# Fitting a minibinder to the helix and strands of NfuA

How does a small protein cover exposed greasy side chains without stranding the charges beside them? That was the problem posed by this site on the 4Fe-4S-binding domain of the Fe-S cluster biogenesis protein NfuA, from Tissierellia incertae sedis. It combined a helix rich in leucine and isoleucine with strands where hydrophobic residues lay among lysines and aspartates.

The target sequence: MEEKILQIIEEIINPKLLEHDGWIEFDKIVDNKLCIKFRGACSGCGANQATLDDIIKPEILNGVEEITDVLIADYVSEELIDLARSILGGKK

The starting binder, 85 residues long: SSIREQAIRIATEYVEKAKKLDSSKAVQAVILEMLEKFARLDNKAKNEEEKEIVREELRIALRQIANNLKDDMEILKITLLEITQ

Predicted starting complex, target first:
């Protein structure tokens, strides 16, 4: 599953995005949803959403049956996670 | 006021602040401020019972924030729910 996703990203999606000095990277899979990061030249929020809906989602959802959606990763600050875990005493 | 009342007061303020925000970055900043206040409260706790009260109220607050997040903050939502398990 992850190997097929990486192949689609590198062979199909990223070649299309490089015309605008952009690319995506695999972040993780959570609850059968692919999380990706936008890299390179910063496009406006509207352009990123259109790229997601028109290019990225069709290629991933058609190519990988197990994936039900594609999300733009909004990272969660390590400082936030570390501080919360230090108080709660939970696992890393 | 008791440690529980102090924890609930902090949580109420910051849960309401977070509800008004439309950006994951802004919500995370509010959560971080809340966590700093909970860390101070944890340091004030006199015994393990009071520390567990602080932890319990923090878990409740984080879950409330997660459950009120807008649809486009799913990664933050999942992260908060995992931290509070």

Every structure and binding outcome here came from computation, with no experiment behind it.

At the start, binder helices 2 and 3 lay against the target helix, around L80, A84, I87 and L88. Binder helix 4 reached the target's strand residues V30, C35 and L71 and loop residue V76. Each design was built on the best design so far and compared with it.

## K44E

With K44E made, the binder was predicted to bind about equally well. Neither lysine nor glutamate at this helix 2 position kept steady contact with the target, which probably explains why reversing the charge mattered so little. I'll keep the lysine as we go on.

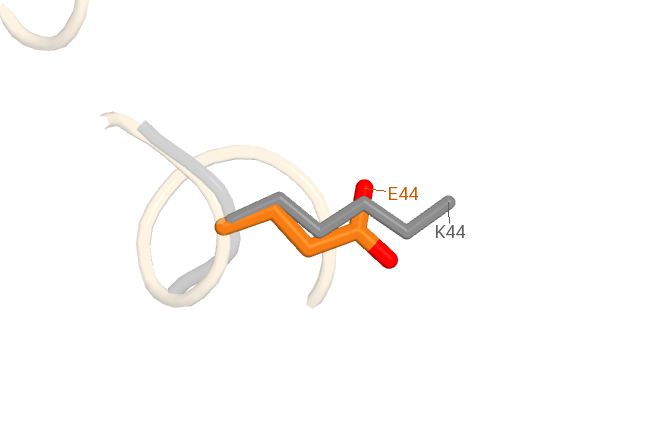
K44E, with the old binder laid onto the new pose and no target residue near enough to draw; close-ups show old side chains gray, new ones orange and target residues blue. Each close-up shows one of several predicted models, with close polar atoms joined by dashes; only those that persist from model to model count as bonds in the text.

## L32R, R55Y, L62Q and L80K

This variant was thought to be far less able to bind, and no reliable complex emerged. Binder L32 had rested on target E79 and L80, while binder R55 had hydrogen-bonded to the backbone of target I87. Binder L62 and L80 had only grazed the target. Making three leucines polar or charged may have damaged the interface or the binder's own core.

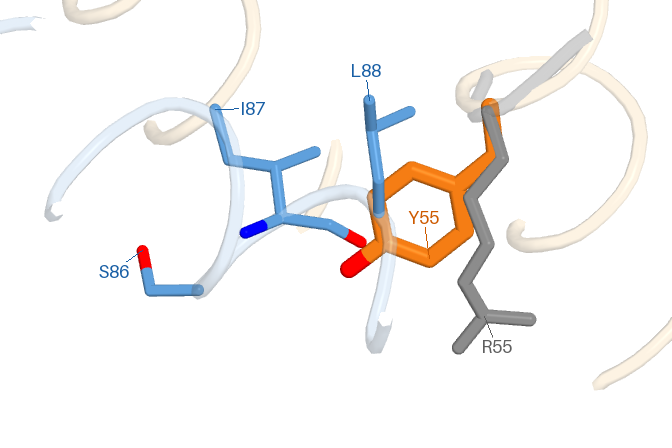
R55Y laid onto the earlier pose, beside target S86, I87 and L88.

## L32M, L35Q, F38Y and I75Y

Compared with the starting binder, this design showed a predicted gain in affinity. On helix 4, I75 had touched just target C35. The tyrosine spread across target K28, C35, A73, D74 and V76 and hydrogen-bonded to D27, a natural role for a broad ring with a polar tip.

On helix 2, Q35 added a hydrogen bond to the backbone of target L80 while still lying against L83 and A84. M32 kept the leucine's contacts, Y38 remained peripheral, and binder R55 lost its backbone hydrogen bond. I can't credit any single change, but all four were carried forward.

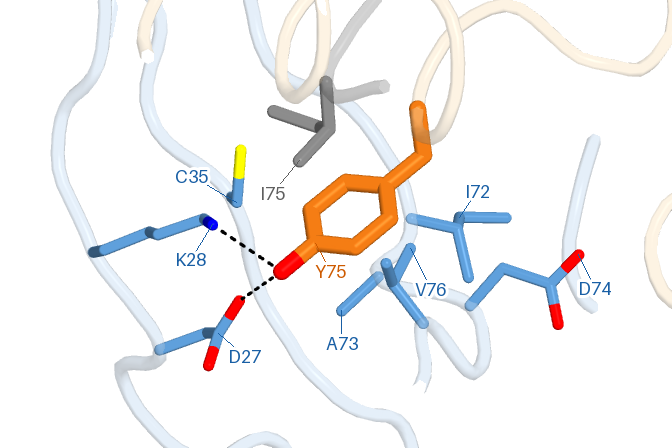
I75Y among target D27, K28, C35, I72, A73, D74 and V76.

## Q28S

The Q28S variant was predicted to bind less strongly than the best design so far. From helix 2, the glutamine had hydrogen-bonded to the backbone of target Y75 and S77 and leaned on V76 and L80. Serine touched only target Y75, apparently too short to do the rest. New contacts, binder S24 to target D74 and binder K25 to target Y75, did not compensate.

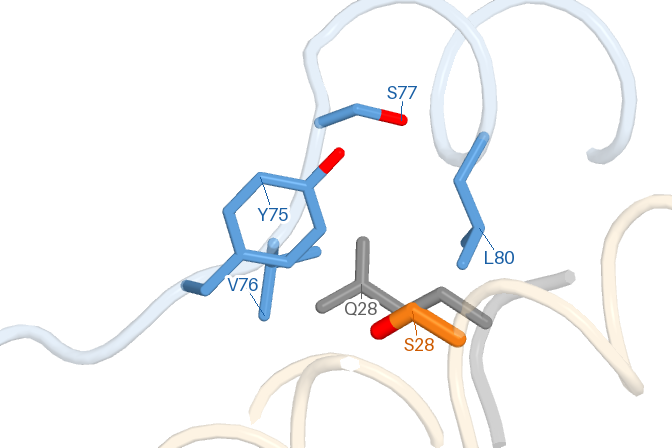
Q28S beside target Y75, V76, S77 and L80.

## E36S, R59H, L76K and I83M

Together, these changes likely disfavored complex formation severely, leaving no trustworthy pose. E36S removed an acid that had sat near target E79, which sounds helpful. But binder L76, formerly against target V76, became charged, a plausible cost. The changes at binder 59, by target L88, and 83, at the edge of the target helix, could also have contributed.

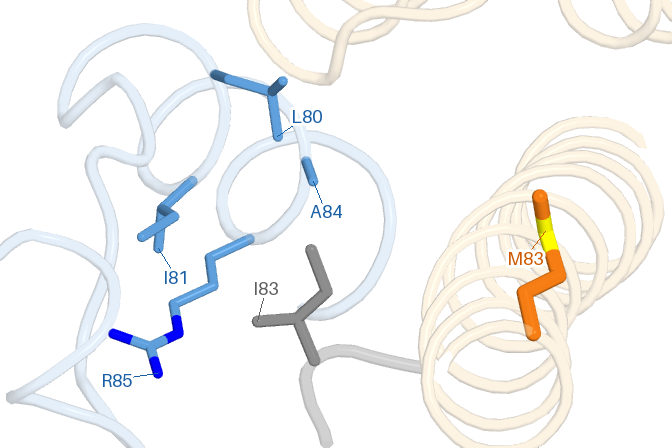
I83M laid onto the earlier pose, near target L80, I81, A84 and R85.

## Y75K and E82D

Here's my read on this pair: probably a loss in affinity. Lysine gave up the tyrosine's bond to target D27 and most of its packing, touching D74 and bonding to the S43 backbone instead. The shorter acid at binder 82 no longer held contact with target V30. Binder E74 also lost its salt bridge to target K33 and its contact with L71, so helix 4 seemed to loosen from the strands.

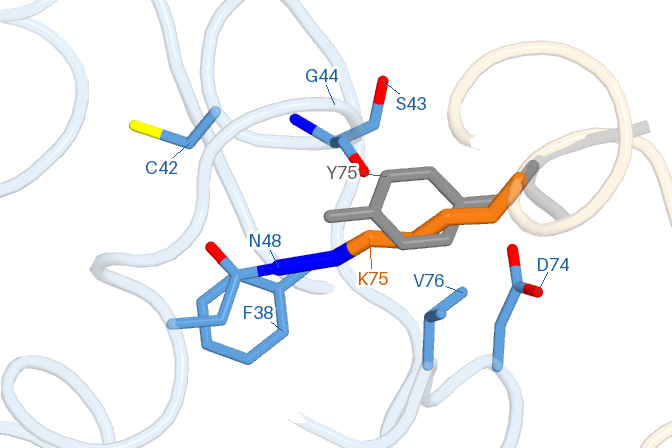
Y75K, with the old binder laid onto the new pose, near target S43, N48, D74 and V76.

## L58N and L76G

With these two changes, the binder was expected to bind far worse, and it found no dependable placement. L58 on helix 3 had covered target I87 and L88, and L76 on helix 4 had covered target V76. Asparagine is a poor partner for such greasy surfaces, while glycine offers no side chain and tends to weaken helices. Either could have been responsible.

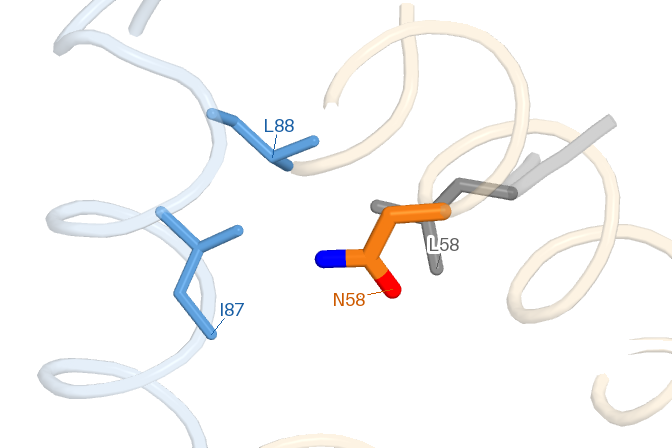
L58N beside target I87 and L88.

## I31M, E36Q, Y75W and L76I

This combination was thought to leave the binder much less able to bind. M31 still met target L80, I76 still met target V76, and Q36 just brushed target L83. Tryptophan kept much of the tyrosine's packing but lost target D74 and the hydrogen bond to D27, and binder E74 again let go of target K33 and L71. A larger ring may have fitted poorly, though it was not tested alone.

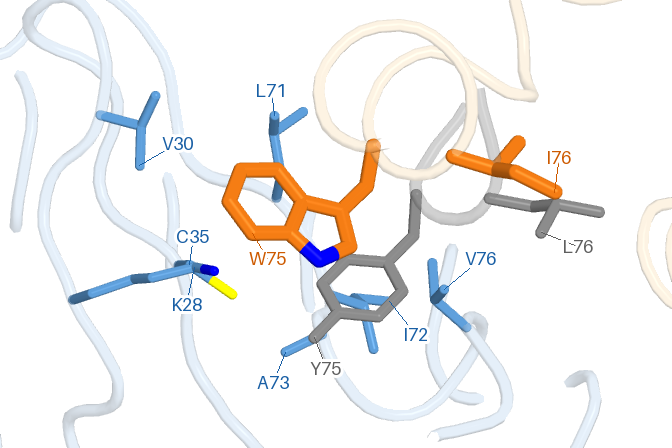
Y75W and L76I near target K28, C35, A73 and V76.

## I78L

Against the best design so far, the binder carrying I78L gained predicted affinity. Isoleucine at this helix 4 position had touched target V30, whereas leucine also reached K33 and L71. These side chains are isomers, so I infer that shape mattered: branching farther from the backbone let leucine cover more of the strands. This change was kept.

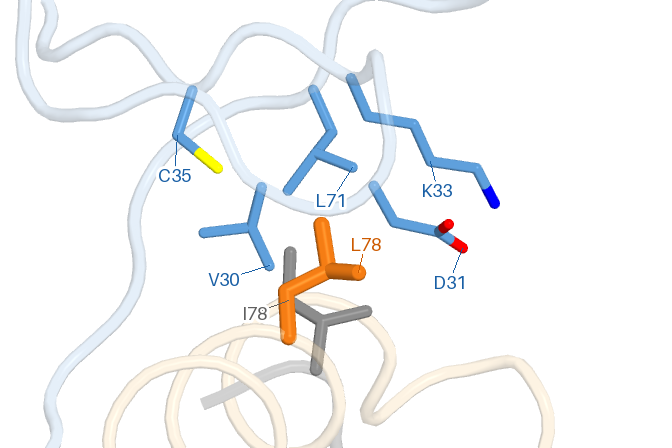
I78L beside target V30, D31, K33, C35 and L71.

## R59V and L81I

This design was modelled as binding more strongly still. Binder R59 had been only skimming target L88, and binder L81 target V30. Valine and isoleucine settled against those respective partners, pairing compact hydrocarbon with hydrocarbon. Binder E36 also ceased to sit close to the like charge of target E79. The gain belonged to the pair, and both were carried forward.

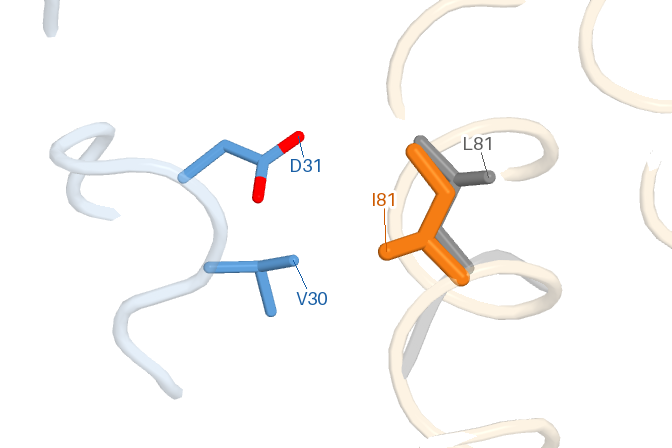
L81I beside target V30 and D31.

## L78A

L78A likely disfavored complex formation by a wide margin. Alanine still touched target V30 but fell short of K33 and L71. Its neighbors suffered too: binder E74 lost its salt bridge to target K33, and binder Y75 lost target L71. Taken with I78L, this suggested that leucine's reach helped seat that whole stretch of helix 4.

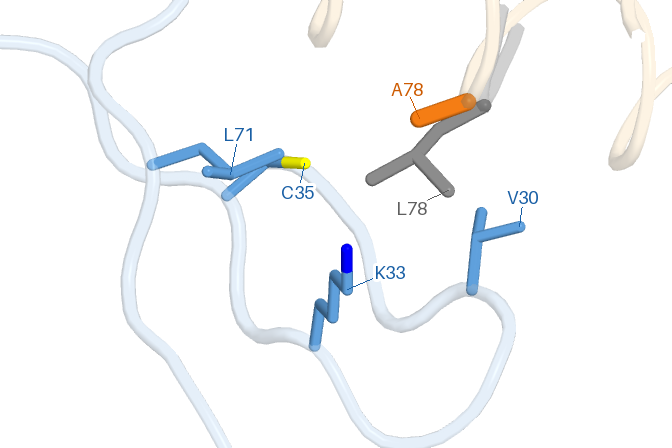
L78A with target V30, K33, C35 and L71.

## V59A

My read on V59A: probably no real difference in affinity. Alanine made only glancing contact with target L88, so the valine's packing apparently contributed little. That hinted that the earlier paired gain came from removing arginine or from L81I. Valine stayed.

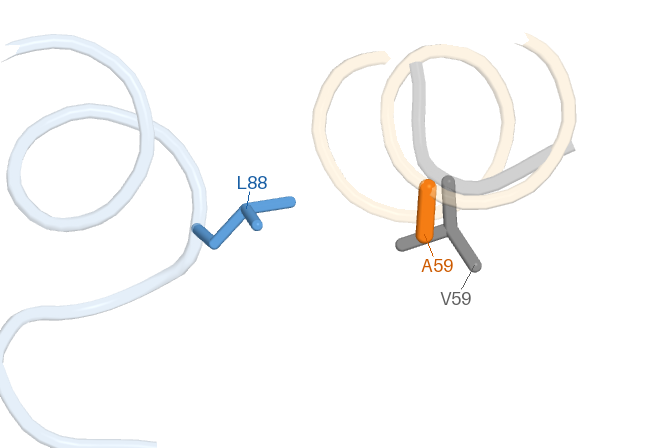
V59A beside target L88.

## I31V, Y75H, L78M and L80F

Once these changes were made, predicted binding was far worse. The pose shifted. H75 left target D27 and hydrogen-bonded to S43, N48 and D74, while M78 abandoned the strands for target S43. Binder V31 and F80 both lay against target L80, but binder E74 lost target K33 and L71. The new hydrogen bonds apparently could not replace the grip on the strands.

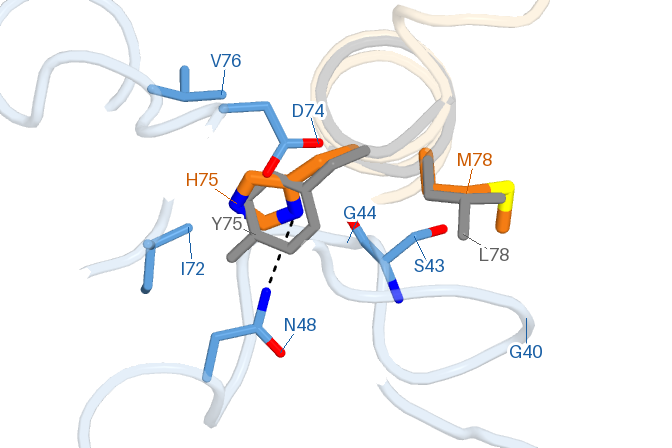
Y75H and L78M, with the old binder laid onto the new pose, near target S43, N48, D74 and V76.

## E36Q, Y75F, L76I and I83T

This variant was expected to be much less able to bind. Phenylalanine preserved most of the ring's packing but, lacking a hydroxyl, could not bond to target D27. T83 no longer sat firmly on target A84, while Q36 and I76 had much the same contacts as before. Binder T79 lost its hydrogen bond to target K28, and binder I81 lost target V30. I suspect the hydroxyl mattered, but the other changes cloud that inference.

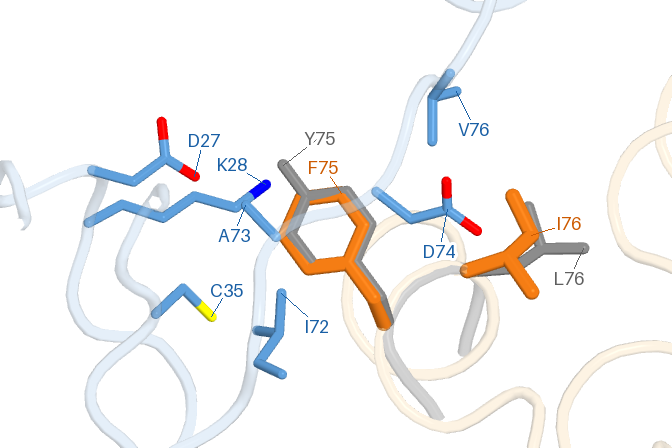
Y75F and L76I near target D27, K28, C35, A73 and V76.

## Q35L and Y75I

Relative to the best design so far, this binder showed a large predicted loss of affinity. Both changes restored starting residues. L35 packed along the target helix but could not hydrogen-bond to its L80 backbone, and I75 touched only target D74. Binder M32 also lost target L83, and binder L78 lost target K33. At least one of these polar side chains therefore seemed to matter.

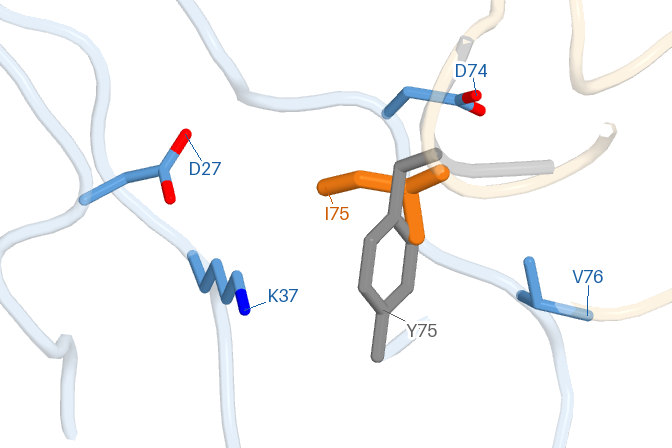
Y75I, with the old binder laid onto the new pose, near target D27, K37, D74 and V76.

## S24F, Q28I, R55F and T84A

These changes likely hindered complex formation greatly, and no credible pose remained. Binder S24 and T84 had been marginal, while R55 had rested on target I87 and L88. Isoleucine could not supply binder Q28's hydrogen bonds to the target loop. That agreed with Q28S, although the bulky new rings might also have interfered.

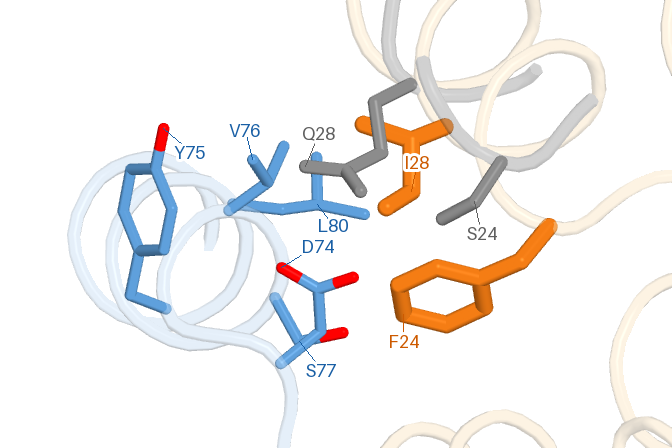
Q28I and S24F beside target D74, Y75, V76, S77 and L80.

## What this target wants from a binder

The best design overall carried L32M, L35Q, F38Y, R59V, I75Y, I78L and L81I. It was predicted to bind far better than the start, with a confidently modelled interface.

Its sequence: SSIREQAIRIATEYVEKAKKLDSSKAVQAVIMEMQEKYARLDNKAKNEEEKEIVREELVIALRQIANNLKDDMEYLKLTLIEITQ

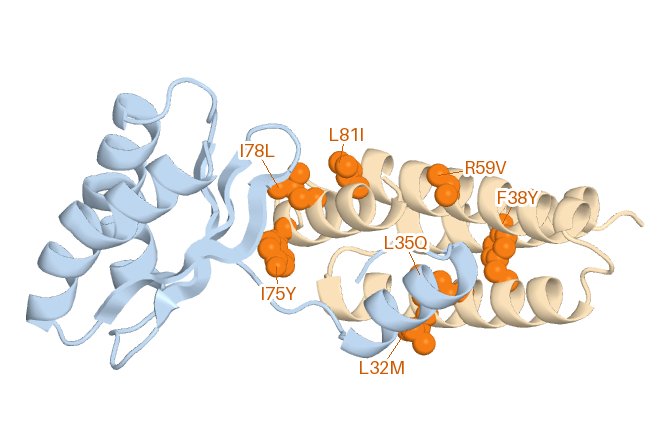
The final complex, with the target pale blue, the binder pale orange and side chains that differ from the start as orange spheres.

On the target's strands, the predictions favored leucine at binder 78, spanning V30, K33 and L71, and tyrosine at binder 75, packing broadly and bonding to D27. The evidence for leucine came from single changes, while tyrosine was only ever changed in company. Around them, binder E74 and E82 paired with target K33 and K28.

Along the target's loop and helix, the predictions favored glutamine at binder 28, and possibly 35, to reach backbone groups. Hydrophobic side chains at binder 31 and 32 covered target L80, leucine at 58 covered I87 and L88, and leucine at 76 covered V76. Binder 44 tolerated a charge reversal, and 59 accepted valine or alanine.

The predictions argued against shortening binder 28 or 78, and more tentatively against replacing tyrosine 75 or putting polar residues in place of the packing leucines. They favored close hydrophobic cover, edged with polar groups long enough to reach their partners.